Editing a nanobody against a Shewanella PepSY domain protein

The target is a PepSY domain-containing protein from Shewanella: MHAGPFAKPERTTQGQEAKLKVRSGDEAARLVKQAYGGKVLRVQSVKVNGNPGYRVKLLQDSGRIVYVSVDARSGRLQAN

The starting design is a 112-residue nanobody: EVQLVESGGGLVQAGGSLRLSCVASGIISPSDDLAWYRQPPGNERDWVATIDDEGGVYADSVKGRFTVSRDNAKNTLYLQMNSLEPEDTATYYCWDYDNKIWGQGTLVTVSS

Structure prediction before any mutation:
Amino acid sequence: MHAGPFAKPERTTQGQEAKLKVRSGDEAARLVKQAYGGKVLRVQSVKVNGNPGYRVKLLQDSGRIVYVSVDARSGRLQAN
Amino acid sequence: EVQLVESGGGLVQAGGSLRLSCVASGIISPSDDLAWYRQPPGNERDWVATIDDEGGVYADSVKGRFTVSRDNAKNTLYLQMNSLEPEDTATYYCWDYDNKIWGQGTLVTVSS
């Protein structure tokens, strides 16, 4: 027999309104510079793993250019 | 294919100036990122300056003395070097980040 419905609160999505952990391109640039050093050349708003995010163009002290993705929701940084 | 050719190197006394040129044999995009590096005798190649579409960025050792610029109509990257010091003695190379090519280098010797 099927069990009757019981309305235990399911996993709530109360965090759906939660503010993004990274709220601006300037904040993304600061986090990337803090984590990787160098100088931020450009910040571009993009989707990162389906979330709002940023692609940060970084010039390292060696002269190497790297791009760092910032997931604005989680705050996670990923060098690409 | 794009080739980069540096010129303008030579012997100069400390305090002097030189202007280096790097001419591309093909058409490089105005949006290409370009750089100058230098290799002092017996040492690794060091970054000097990078130019993108928003301007130049410099290594601390050359900031205020060197200026990077580009003339897209001539496919040419420039390095103006002022207040030269013996420590600036090196072979100078240009680098195109987008095409991933180096020039052959031009030697700058700064004498005391």
């Amino acid at each position: 027999m099927h069990a009757g419905p019981f309305a235990k609160p399911e996993r709530t999505t109360q965090g759906q309104e939660a503010k993004l952990k990274v709220r601006s391109g300037d904040e993304a640039a600061r986090l990337v510079k803090q984590a990787y050093g160098g100088k931020v050349l450009r910040v571009q708003s993009v989707k990162v793993n389906g979330n709002p995010g940023y692609r940060v163009k970084l010039l390292q002290d060696s002269g190497r250019i790297v791009y760092v993705s910032v997931d604005a929701r989680s705050g996670r940084l990923q060098a690409n | 294919e794009v080739q980069l050719v540096e010129s303008g190197g030579g012997l100069v006394q400390a305090g002097g100036s030189l202007r280096l040129s790097c001419v591309a044999s093909g058409i490089i995009s105005p949006s290409d990122d370009l750089a100058w590096y230098r290799q002092p005798p017996g040492n690794e190649r060091d970054w000097v300056a990078t130019i993108d579409d928003e301007g130049g960025v410099y290594a601390d050792s050359v900031k205020g003395r060197f200026t990077v610029s580009r003339d897209n109509a001539k496919n040419t990257l420039y390095l103006q070097m002022n207040s030269l010091e013996p420590e600036d003695t090196a072979t100078y190379y240009c680098w195109d980040y987008d095409n991933k090519i180096w020039g052959q280098g031009t030697l700058v010797t700064v004498s005391s």

Residues are numbered sequentially along each chain, without an antibody numbering scheme. Every structure and binding change here comes from a computational model of the interface, and none is measured.

The nanobody sits across target strands carrying K39, K57, L59 and G63 to I65, and the short loop at D61 and S62. From CDR1, binder D33 forms a salt bridge with target K57 and rests against I65. From CDR2, T50 and V57 meet target L59, and V57 also reaches K39. Framework W47 lies against target L59, S62 and G63, while framework Y37 hydrogen bonds to the backbone of S62 and G63. From CDR3, Y97 also bonds to the target's G63 backbone and contacts G63 and I65. Each mutant is built on the current lead, the best design so far, and compared with it.

1. D33→V replaces the CDR1 aspartate that pairs with target K57 and touches I65. In this mutant, predicted recognition of the target is far poorer than in the starting design, which remains the current lead. No reliable binding arrangement emerges. Valine could suit I65, but it offers the lysine neither a charge nor a hydrogen bond, which may explain the loss.

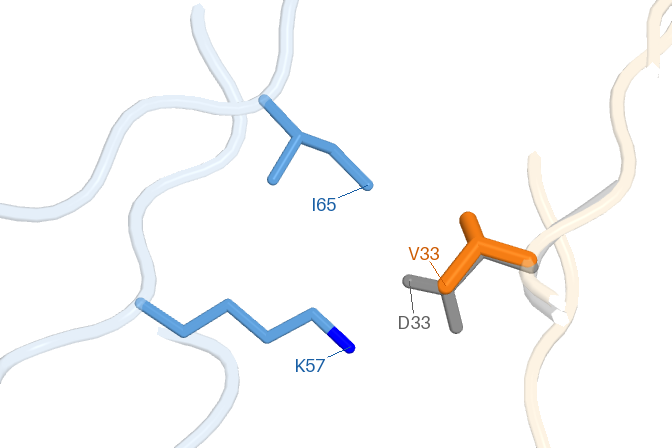
D33→V overlaid on the earlier pose, with the old side chain gray, the new one orange, and target K57 and I65 blue. Each close-up shows one of several predicted models, with close polar atoms joined by dashes; the text goes by what most predictions agree on, which may be fewer bonds.

2. T50→V swaps a hydroxyl for a methyl on the CDR2 residue lying against target L59. Owing to this edit, the modelled complex weakens, so we keep threonine. V50 still touches L59, but its neighbors rearrange. Binder W47 gains target K39 and a backbone bond to D61, and binder E54 meets R42. Meanwhile Y37 and W47 lose target S62, and V57 loses L59. Since the two side chains are similar in shape, threonine's hydroxyl may help hold this surface in register.

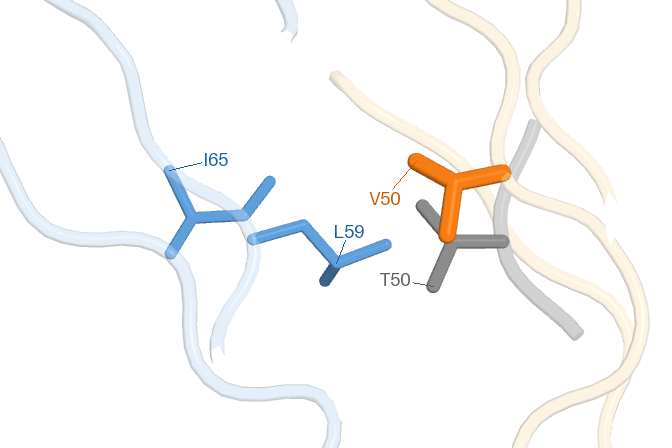
T50→V with target L59 and I65.

3. G55→L adds a side chain at a CDR2 position with no lasting target contact. If we introduce it, we see tighter predicted binding, and the mutant becomes the current lead. L55 makes no lasting contact either, but binder D52 now rests against target L41. The benefit is probably indirect: replacing a flexible glycine may favor a loop shape that brings D52 closer.

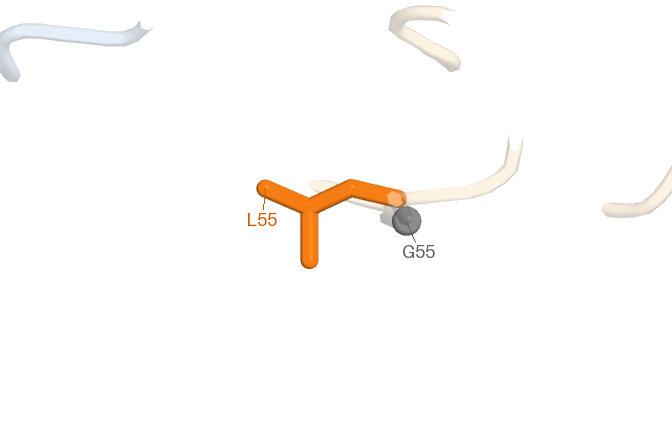
G55→L, with no target residue near enough to draw.

4. Y97→F removes the hydroxyl from the CDR3 tyrosine that bonds to the target's G63 backbone and contacts G63 and I65. The edit renders the binder far less sticky toward the target in the model, and is dropped. The mutant cannot be placed with confidence. Phenylalanine keeps the ring, so the hydroxyl, presumably the partner of that backbone, appears essential.

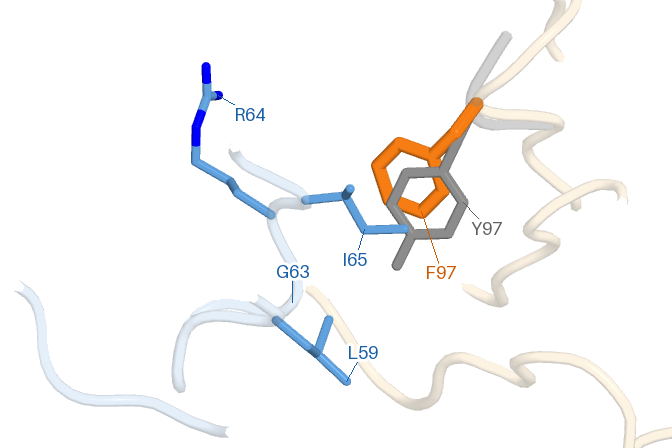
Y97→F with target L59, G63, R64 and I65.

5. Y97→L puts a branched aliphatic side chain in place of the same tyrosine beside target G63 and I65. Compared with the current lead, it is predicted to reduce affinity sharply, and tyrosine stays. Again there is no trustworthy pose. Hydrophobic bulk alone seems unable to replace a ring carrying a hydrogen-bond donor.

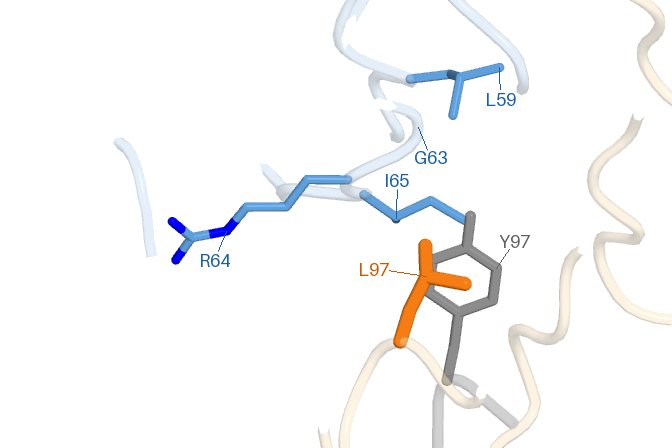
Y97→L with target L59, G63, R64 and I65.

6. T50→S trims a methyl from the threonine against target L59. By the prediction, this greatly impairs binding, so the current lead stands. The model finds no dependable fit. Serine keeps the hydroxyl but has less nonpolar surface to offer the leucine. Read alongside valine, this suggests that both branches of threonine matter.

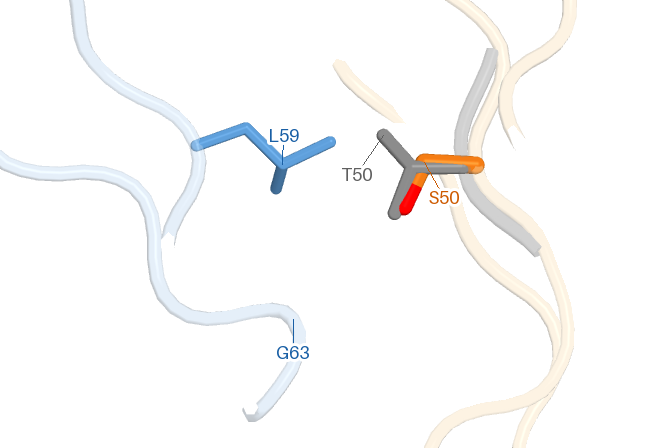
T50→S overlaid on the earlier pose, with target L59 and G63.

7. P30→S and D33→S arrive together in CDR1. P30 has no persistent target contact, while D33 pairs with target K57 and touches I65. In this double mutant, predicted recognition improves over the current lead, and both edits carry forward. S30 stays out of contact, and S33 hydrogen bonds to K57, giving up the salt bridge and the I65 contact. A short polar side chain apparently suffices here, and removing proline may let the loop adjust, but neither edit can be credited alone.

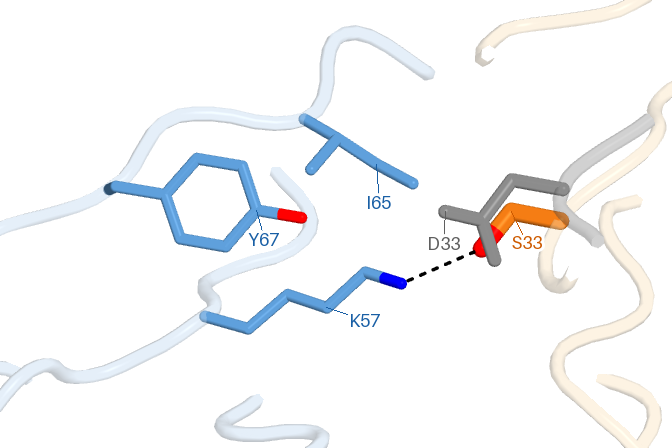
D33→S with target K57, I65 and Y67.

8. Y97→T shortens the tyrosine, which now contacts target G63, R64 and I65 and still bonds to the G63 backbone. With this edit the computed complex weakens, and we set it aside. T97 retains only the I65 contact. Threonine has a hydroxyl, but probably holds it too close to the binder's own backbone to reach G63.

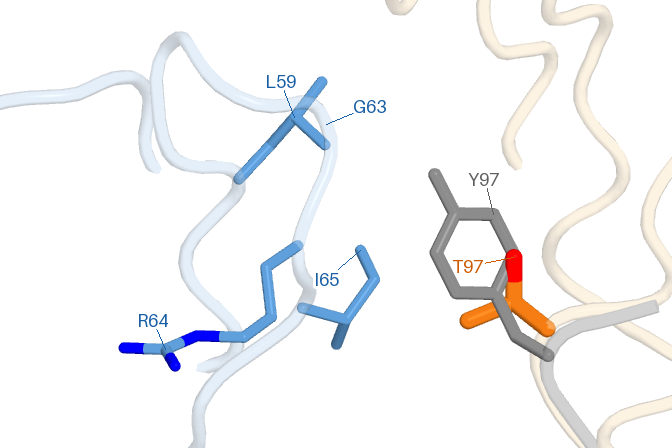
Y97→T with target L59, G63, R64 and I65.

9. Y97→V places a small nonpolar residue at that position along target G63, R64 and I65. If we make this edit, we see much looser predicted binding, so the current lead is unchanged. Like threonine, valine touches only I65, and the contacts do not explain why it fares worse. No substitute tried reproduces tyrosine's combination of reach and hydrogen bonding.

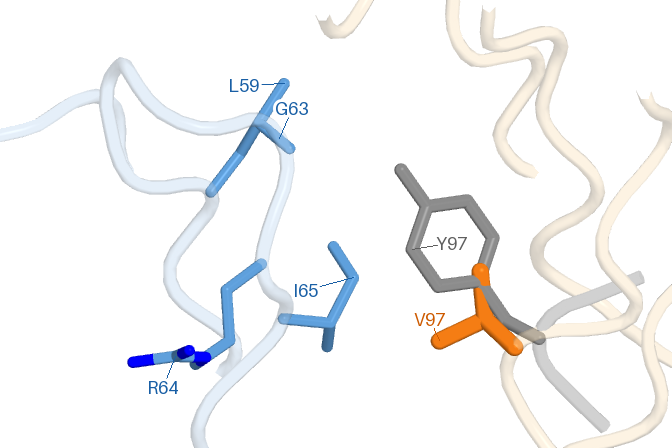
Y97→V with target L59, G63, R64 and I65.

10. G56→P changes another CDR2 glycine with no stable target contact, next to L55. It makes the binder stickier toward the target in the model, and this mutant becomes the current lead. P56 gains no stable contact, so the contacts offer no explanation. Proline restricts the backbone and may hold the loop in a shape suited to binding.

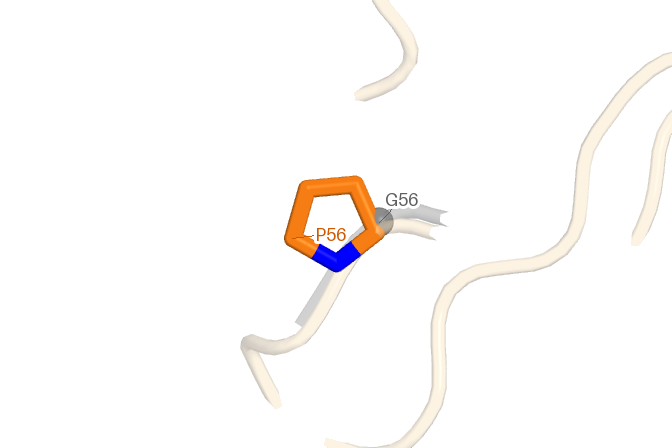
G56→P, with no target residue within drawing range.

11. S33→R and T50→V alter the serine bonded to target K57 and the threonine against L59. Compared with the current lead, the pair is predicted to reduce affinity severely, and neither is kept. No convincing complex forms in the model. Arginine brings a long, positive side chain toward a lysine, a plausible source of repulsion and crowding. However, T50→V was already unfavorable alone, so we cannot apportion the loss.

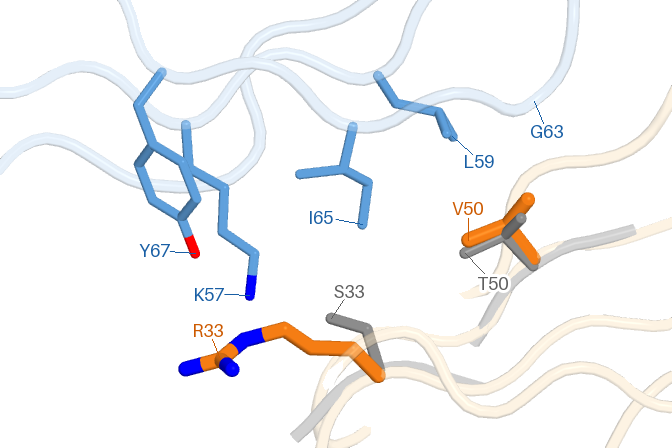
S33→R and T50→V overlaid on the earlier pose, with target K57, L59, G63, I65 and Y67.

12. D52→E lengthens a CDR2 aspartate that by now rests on target L41 and forms salt bridges with both R42 and K57. The model indicates that this impairs binding, so aspartate stays. E52 touches L41 and K57 and keeps the K57 salt bridge, but loses the one with R42. The extra methylene probably moves the carboxylate away from the spot where it can serve both positive groups.

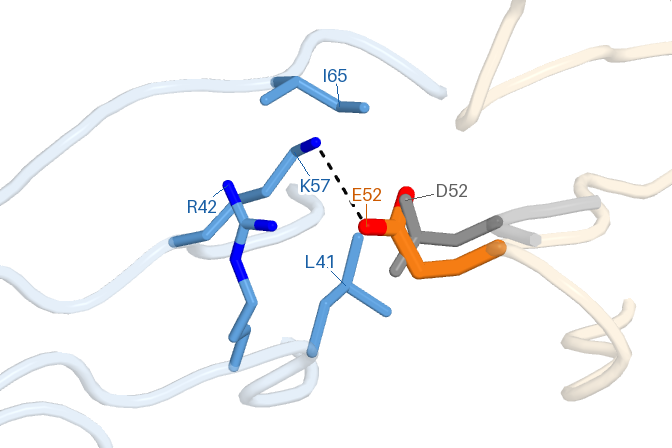
D52→E with target L41, R42, K57 and I65.

13. D52→I makes the same position nonpolar, removing the acid that touches target L41 and links R42 and K57. In this mutant, predicted recognition is far poorer than in the current lead, and the edit is discarded. Its placement on the target is uncertain. Isoleucine might suit L41, but it cannot form either salt bridge, so charge seems to matter more here than hydrophobic contact.

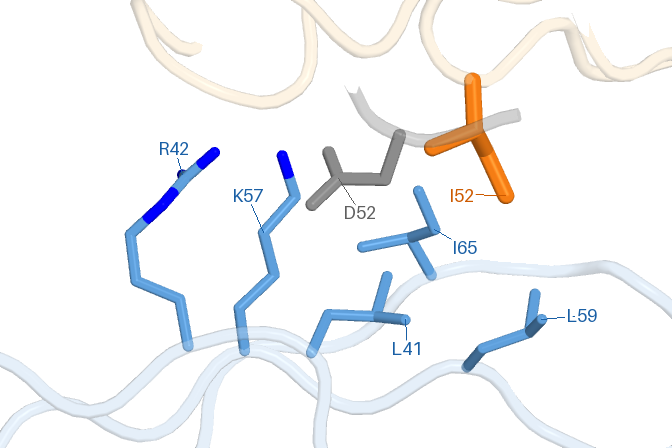
D52→I with target L41, R42, K57, L59 and I65.

14. T50→H puts an imidazole ring where threonine meets target L59. Owing to this edit, the modelled complex weakens greatly, and we retain threonine. No credible pose results. Histidine is probably too bulky for a position where even small changes to threonine are costly.

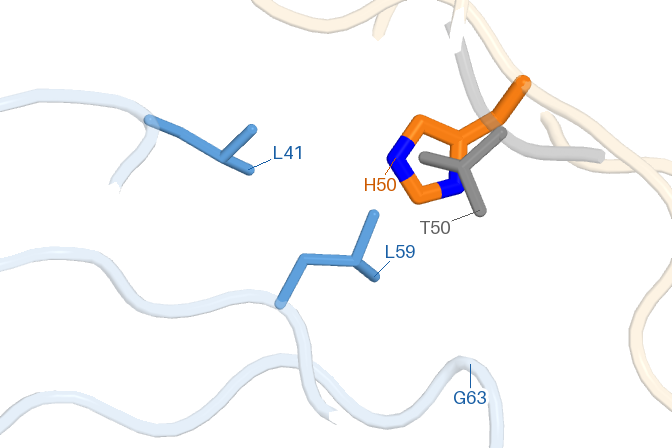
T50→H overlaid on the earlier pose, with target L41, L59 and G63.

15. S33→E exchanges the serine bonded to target K57 for a longer, acidic residue. If we introduce it, predicted binding is much looser, and serine stays. E33 does form a salt bridge with K57 and contacts both K57 and I65, but binder D32 loses its salt bridge with target R42. The longer side chain may displace CDR1 or crowd the nearby acids. Gaining one salt bridge need not improve the whole interface.

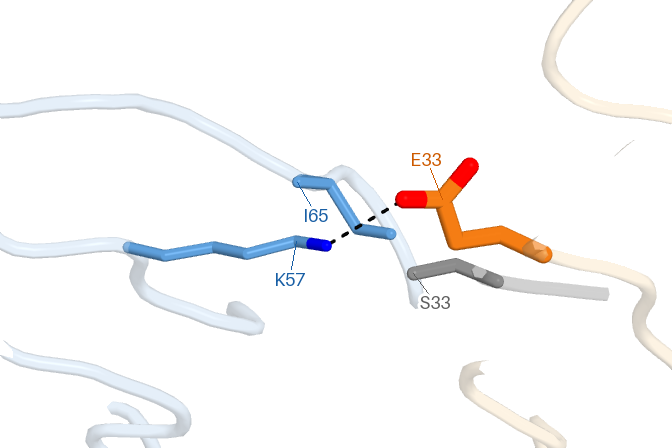
S33→E with target K57 and I65.

16. D53→Q neutralizes and lengthens a CDR2 residue that only grazes target R42. It leaves the binder about as sticky as before in the model, so the current lead is retained. Q53 lies more fully against R42, with no evident benefit. This position seems peripheral, perhaps because binder D32 and D52 already supply the arginine with negative partners.

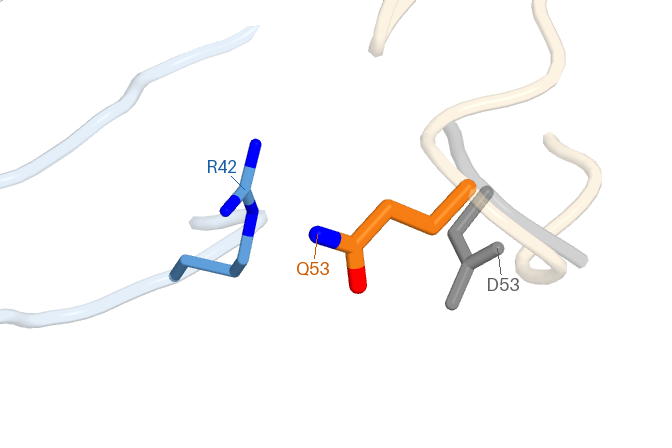
D53→Q with target R42.

The best design overall is mutant 10, which carries P30→S, D33→S, G55→L and G56→P. It is predicted to bind far better than the starting design, and its interface is modelled with confidence.

Its sequence is: EVQLVESGGGLVQAGGSLRLSCVASGIISSSDSLAWYRQPPGNERDWVATIDDELPVYADSVKGRFTVSRDNAKNTLYLQMNSLEPEDTATYYCWDYDNKIWGQGTLVTVSS

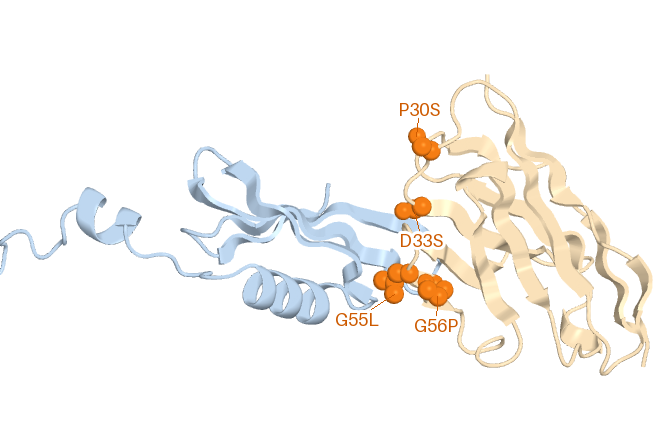
The whole final complex, with the target pale blue, the binder pale orange, and side chains that differ from the start as orange spheres.

The predictions favor a binder that meets the target's positive patch with short, well-placed polar groups: D52 linking R42 and K57, D32 pairing with R42, and S33 bonding to K57. They favor tyrosine at binder position 97, bonding to the target's G63 backbone while contacting I65, and threonine at 50 against L59. Binder Y37, W47 and V57 complete the interface around target K39, L59 and D61 to G63, though none was varied. Leucine at 55 and proline at 56 are preferred over glycine, possibly because they shape CDR2. The changes to avoid, by these predictions, are long or nonpolar side chains at 33, lengthening or removing the acid at 52, and any of the tested replacements for T50 and Y97.